The target was an anti-sigma factor antagonist from Bacteroidota, possibly a single domain of it.

Target sequence: MALVIKIKEVNNVVLIALNGNLDTNTAPDAETEINNLLDKGTKKIIINLENTKYVSSAGLRIFLATAKKMTAASGAVKLCCANDVVQEILDISGFSSILDVKPTEKEALEDI

Starting nanobody, numbered sequentially along the chain: EVQLVESGGGLVQPGGSLRLSCAASGRTDDVNVMGWYRQAPGKGRELVAGISVFSGRTGYADSVKGRFTISRDNAKNTLYLQMNSLRPEDTAVYYCAFSTEITASLRELPADYWGQGTLVTVSS

Predicted structure:
């Protein structure tokens, strides 16, 4: 299953929608886009998981690496809109206690 | 509602250079990828080069790596393709295309907006 990435900017926040599966085959493309954004000095990122059907361990590592880099750069990254499957993956992995995960895009935008 | 107008095509000798431009008008705030495609006689349309609008990531077809450079003007809705060391096999109609989505560079991209094309002929 492929991954489609859509990016937009709202009030200096970069919103990244990951549509499809974030797995070993697709994670490198998402990682490249995110890393290039960080290299250009992006300070606020919301990753919208509304249409993300699955996240593998490769995908989880990207979220953690992004969060670590953003903290080091005094920026912020939030995840939002995880479905039940993806939320369970985040919970079981223990990453929901480390990552800033919001139920909706509006809530993520509210305090970033 | 995006209009794309290519320019800069023409006849050039092998080994020569051309610079293609693509001027965009209309709403481009949802555009995620800007790219150049080409179609040689009797062949399908192929991606030549692409640039991710927000990240700046570039990609090139293997056949043009090291010879062609895609770039954009940060202040303008203008996309460029610098073509150096041109070969007869580069002869094609070149199209500017914009997409609202980023797919893997290894897949057919469903471009949302297309220009009318500009002919590049590489011949003695």
């Amino acid at each position: 299953m492929a991954l489609v990435i859509k990016i937009k900017e709202v009030n200096n926040v970069v919103l990244i929608a990951l549509n499809g599966n974030l797995d070993t085959n697709t994670a490198p493309d998402a990682e490249t886009e995110i890393n290039n954004l960080l290299d250009k000095g992006t300070k606020k990122i919301i990753i919208n998981l509304e249409n993300t059907k699955y996240v593998s361990s490769a995908g989880l590592r990207i979220f953690l690496a992004t969060a670590k880099k953003m903290t080091a750069a005094s920026g912020a990254v939030k995840l939002c809109c995880a479905n039940d499957v993806v939320q369970e993956i985040l919970d079981i992995s223990g990453f929901s206690s480390i990552l800033d995960v919001k139920p909706t895009e509006k809530e993520a935008l509210e305090d970033i | 509602e995006v209009q794309l107008v290519e320019s800069g095509g023409g006849l050039v000798q092998p080994g020569g250079s051309l610079r293609l431009s693509c001027a965009a008008s209309g709403r481009t705030d949802d555009v995620n990828v800007m790219g150049w495609y080409r179609q040689a006689p009797g062949k399908g349309r192929e991606l030549v080069a692409g640039i991710s609008v927000f990240s700046g990531r570039t990609g090139y077809a293997d056949s043009v790596k090291g010879r062609f450079t895609i770039s954009r003007d940060n202040a303008k809705n203008t996309l460029y393709l610098q073509m150096n060391s041109l070969r007869p096999e580069d002869t094609a109609v070149y199209y500017c295309a914009f997409s609202t989505e980023i797919t893997a560079s290894l897949r057919e991209l469903p471009a949302d907006y297309w220009g009318q094309g500009t002919l590049v002929t590489v011949s003695s």

All structures and effects described here were computed by prediction, and none was measured.

The first step combined I102P and R107S in the binder's CDR3. I102 paired its backbone with the target's I5 and lay against I5, I7 and E33, while R107 had no lasting contact. Predicted affinity was far lower, and the variant could not be placed reliably. Proline lacks a backbone NH and may have broken the strand pairing, although R107S could also have contributed.

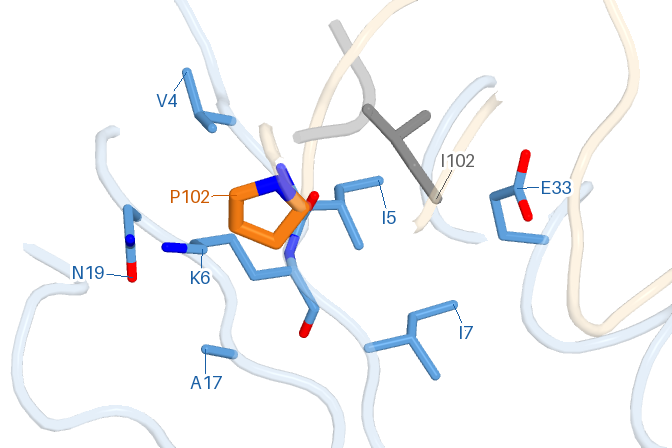
I102P overlaid on the earlier pose near target I5, I7 and E33, with the old side chain gray, the new one orange and target residues blue. Throughout, dashed lines are the polar contacts of just the one model drawn; the description keeps to bonds found in a majority of the models.

Step 2 made N32F in CDR1, where the asparagine touched the target's K6 and I7 and hydrogen-bonded to the I7 backbone. The modelled interface deteriorated sharply, leaving no dependable pose. A phenyl ring cannot replace an amide's hydrogen bond and may have been too bulky.

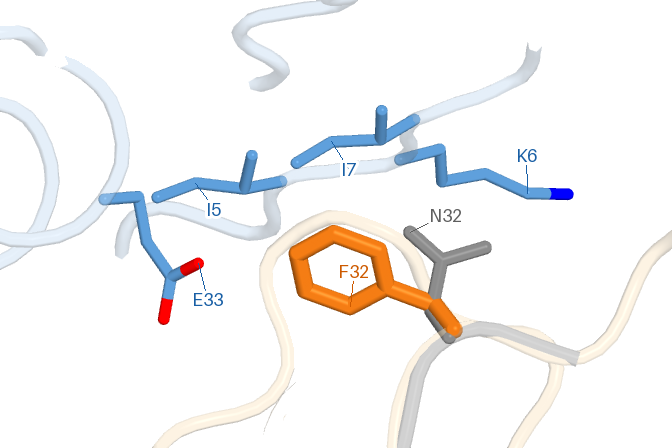
N32F overlaid on the earlier pose, with target I5, K6 and I7.

Step 3 paired S55T in CDR2 with I102L. S55 hydrogen-bonded to the target's E33, and I102 lay against I5, I7 and E33. The variant was expected to be a much weaker binder, with an uncertain position on the target. Both mutations preserved the chemistry but altered branching, suggesting that shape mattered at one site or both.

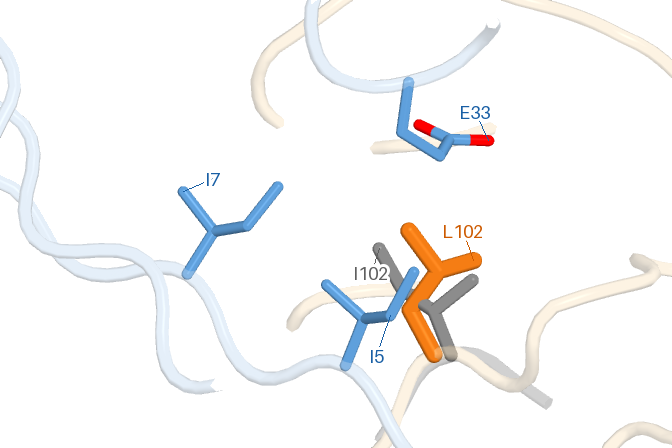
I102L beside target I5, I7 and E33.

In step 4, T103V replaced a CDR3 threonine that only grazed the target's L3 and V4. It was predicted to destabilize the complex greatly, and no convincing pose emerged. Such slight contacts did not explain the loss.

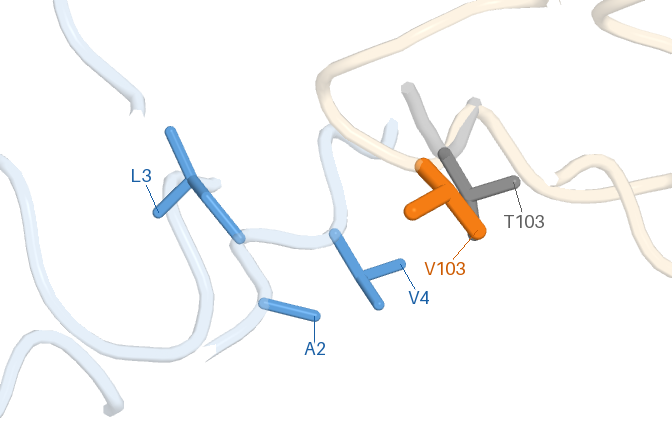
T103V beside target A2, L3 and V4.

Step 5 brought S55N and E101L. The serine bonded to the target's E33, and the CDR3 glutamate rested on V4 and K6. Predicted affinity fell steeply, and the binding geometry was unresolved. Asparagine may have been too large for the serine's place, or leucine may have forfeited an attraction to K6.

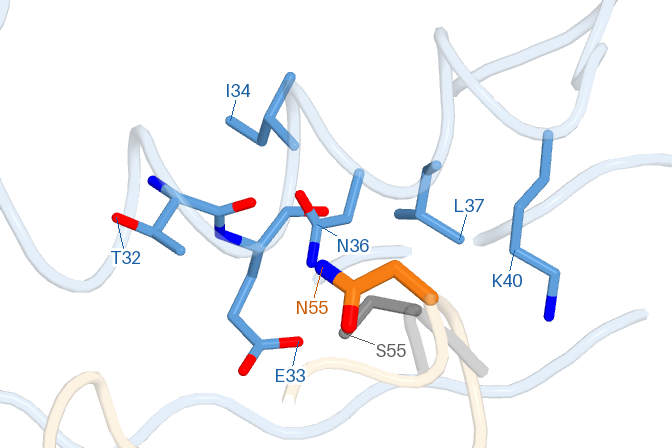
S55N overlaid on the earlier pose, with target E33, N36 and L37.

Step 6 tried F54M in CDR2. The phenylalanine sat against the target's I7 and K8, with a backbone hydrogen bond to K40. The mutation was expected to hurt badly and gave no trustworthy pose. Flexible methionine perhaps covered this surface less well than a rigid ring.

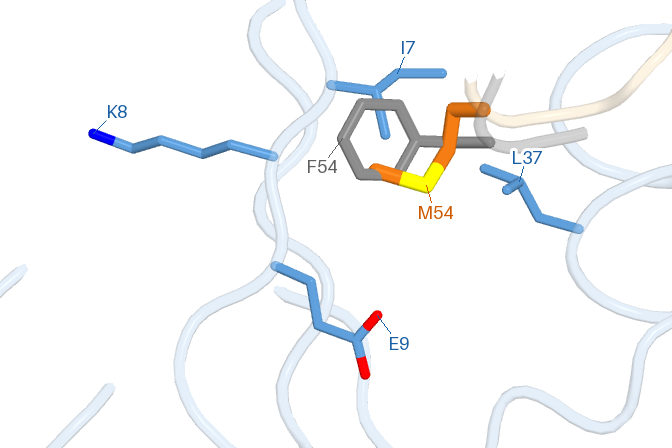
F54M beside target I7, K8 and L37.

Step 7 combined N32Q with T103P. N32 touched the target's K6 and I7 and bonded to the I7 backbone, while T103 skimmed L3 and V4. The modelled interface improved, and this variant replaced the starting design as the running best. Q32 kept the asparagine's contacts, and P103 brushed L3. Elsewhere, the binder's S55 reached the target's L37, and A104 formed a backbone hydrogen bond with L3. Proline may have set the loop up for longer strand pairing, but neither mutation was tested alone.

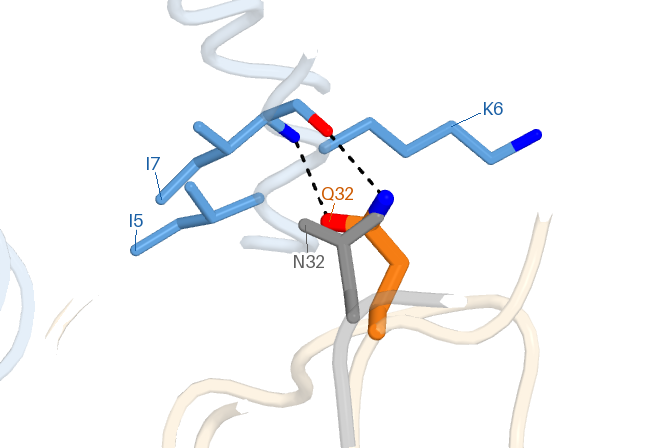
N32Q beside target I5, K6 and I7.

In step 8, S52G removed a CDR2 hydroxyl that hydrogen-bonded to the target's E33. Against the new running best, predicted affinity was much lower, and the pose became uncertain. Glycine probably cost that bond and may also have loosened the loop.

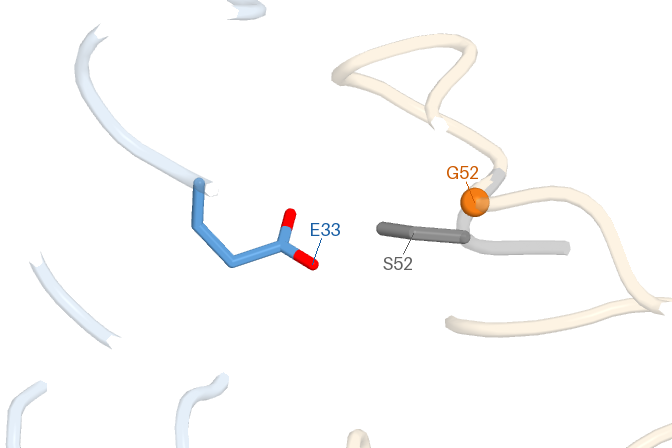
S52G beside target E33.

Step 9 made V33A in the binder's CDR1, where the valine had no consistent contact with the target. The variant was expected to be a much stronger binder and became the running best, carrying N32Q and T103P forward. A33 made no consistent contact either, while the binder's F54 lost touch with the target's K8, and E101 with K6. The contacts did not explain the gain, though a smaller side chain may have let the loops settle better.

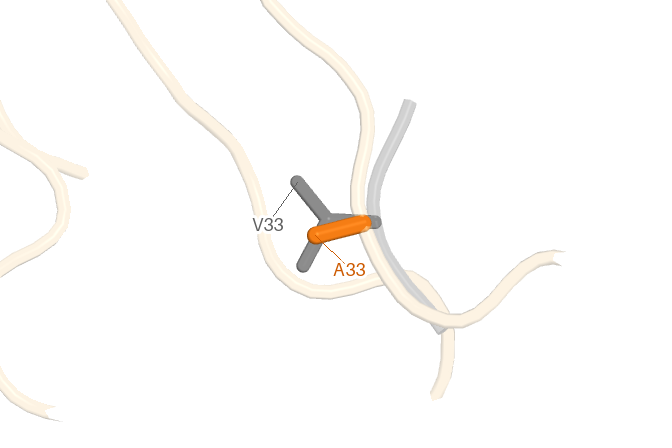
V33A, with no target residue close enough to draw.

Step 10 joined S55Q to A104N. S55 now touched the target's E33 and L37, bonding to E33 and, through a backbone hydrogen bond, to N36. A104 lay on L3 and paired with its backbone. The mutations were predicted to destabilize the complex severely, with no reliable pose. Both enlarged small residues close to the target, so crowding at either was plausible.

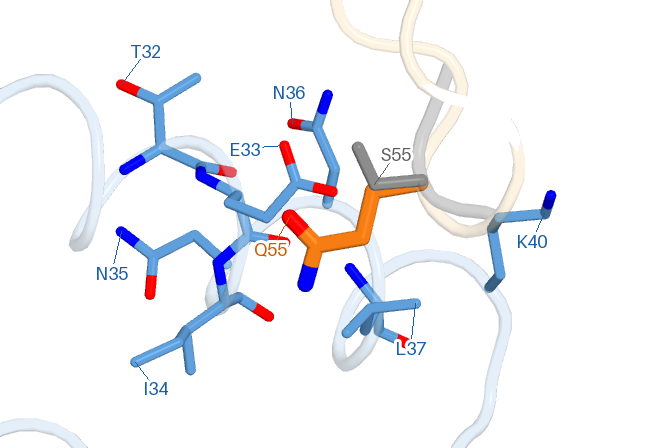
S55Q overlaid on the earlier pose, with target E33, N36, L37 and K40.

Step 11 introduced F54Y and T100W. F54 rested on the target's I7 and made a backbone hydrogen bond to K40, while T100 in CDR3 only brushed K6. The modelled interface deteriorated greatly. Y54 kept the same contacts and W100 still only brushed K6, so the contacts left the decline unexplained.

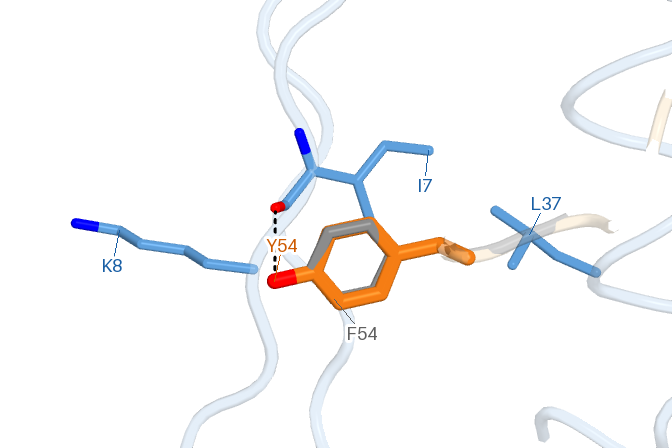
F54Y beside target I7, K8 and L37.

Step 12 made P103W, replacing a proline in faint contact with the target's L3 and V4. Predicted affinity dropped a long way. The tryptophan settled against V4, but the binder's I102 lost contact with the target's E33. The large ring, or the loss of proline's constraint, may have shifted CDR3.

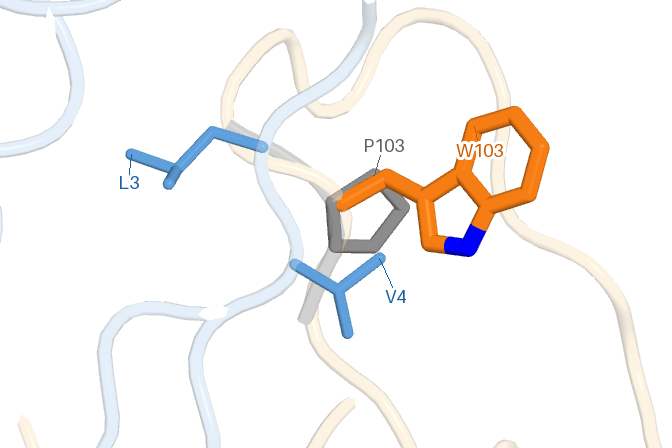
P103W beside target L3 and V4.

Step 13 combined R57Y and A104Y. R57 in CDR2 lay along the target's helix at D29, T32 and E33, forming a salt bridge with E33, and A104 paired with L3. The mutations were expected to hurt greatly, and the model found no firm placement. Tyrosine could not supply the arginine's charge and may also have crowded position 104.

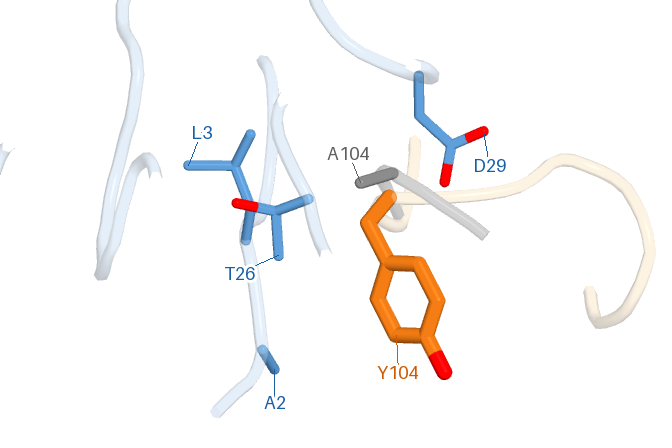
A104Y beside target L3, T26 and D29.

Step 14 returned to I102P, this time with S105F. I102 still paired with the target's I5 and touched I7 and E33, whereas S105 in CDR3 grazed D29. The variant was expected to be a far weaker binder, and its pose was doubtful. As in step 1, proline probably disrupted the backbone pairing, though the second mutation again prevented firm attribution.

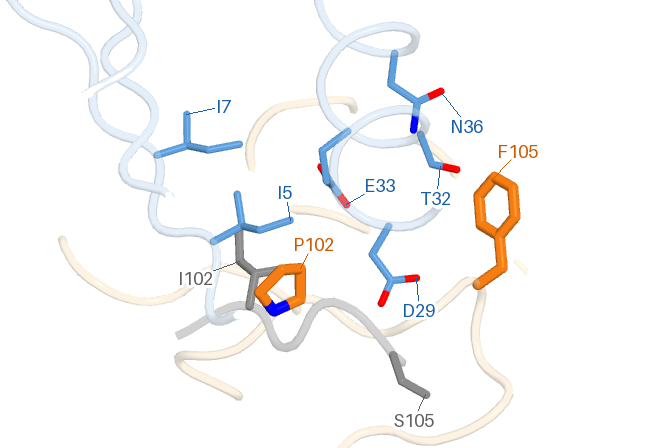
I102P and S105F beside target I5, I7, D29 and E33.

Step 15 made R57N and A104G, altering the arginine that bridged to the target's E33 and the alanine that lay on L3. Predicted affinity was far lower. N57 touched T32 and hydrogen-bonded to E33, but the salt bridge and D29 contact were gone. G104 kept the backbone bond to L3 without the packing. The binder's F54 regained the target's K8, while S55 lost its bond to N36. A neutral hydrogen bond was probably a poor substitute for the charge pair, although glycine may have shared the blame.

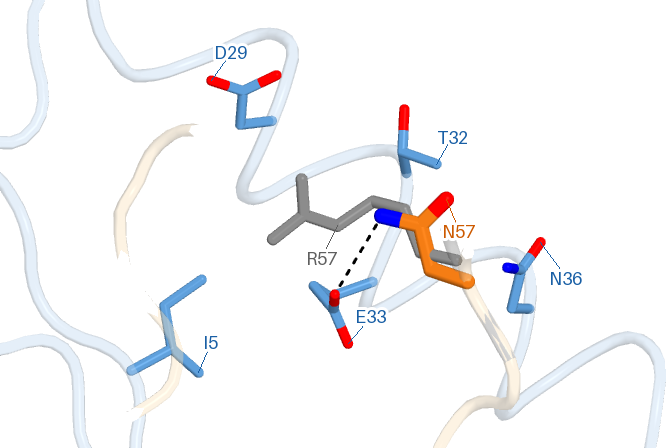
R57N beside target D29, T32 and E33.

Step 16 tested R57Q alone, at the arginine spanning the target's D29, T32 and E33. The mutation was predicted to destabilize the complex greatly, and no credible pose remained. Consistent with the tyrosine and asparagine variants, this suggested that the acidic helix face needed arginine's charge and reach.

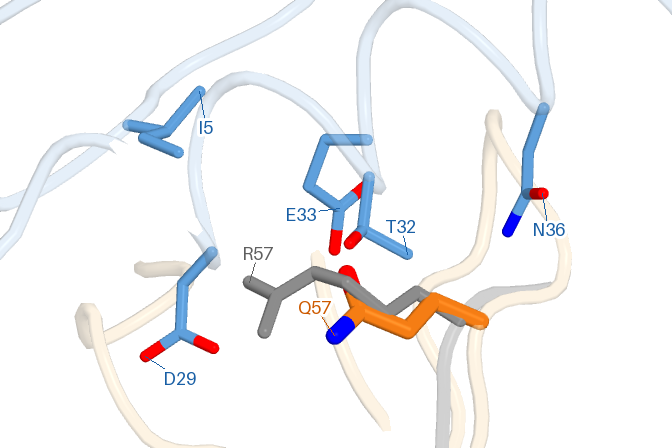
R57Q beside target D29, T32 and E33.

The best design was that of step 9, carrying N32Q, V33A and T103P. It had a confidently modelled interface and was expected to be a much stronger binder than the start.

Final sequence: EVQLVESGGGLVQPGGSLRLSCAASGRTDDVQAMGWYRQAPGKGRELVAGISVFSGRTGYADSVKGRFTISRDNAKNTLYLQMNSLRPEDTAVYYCAFSTEIPASLRELPADYWGQGTLVTVSS

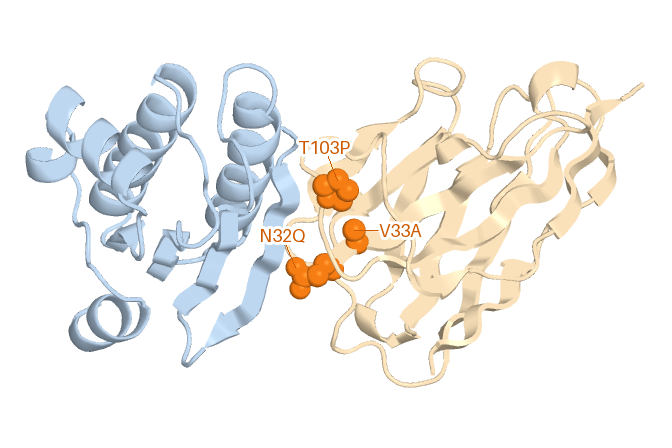
The final complex, with the target pale blue, the binder pale orange and the side chains that differ from the start as orange spheres.

The predictions favored a binder that held both the target's strand from L3 to I7 and the helix around E33. Along the strand, they favored backbone pairing through binder positions 102 and 104, with isoleucine at 102 against I5 and I7 and a small alanine at 104 against L3. E101 rested on V4, an amide at 32 bonded to the I7 backbone, and a phenyl ring at 54 covered I7. On the helix, they favored small hydroxyls at binder positions 52 and 55 and a long, positive arginine at 57, all converging on the target's E33. Alanine at binder position 33 was favored despite making no steady contact, as was proline at 103 when introduced with Q32.

The predictions argued against removing the charge at 57 or the hydroxyl at 52, against methionine at 54, and against aromatic bulk at 32 or 103, where valine also fared poorly. Proline or leucine at 102 and larger residues at 55 or 104 looked unfavorable too, but were seen only alongside other mutations.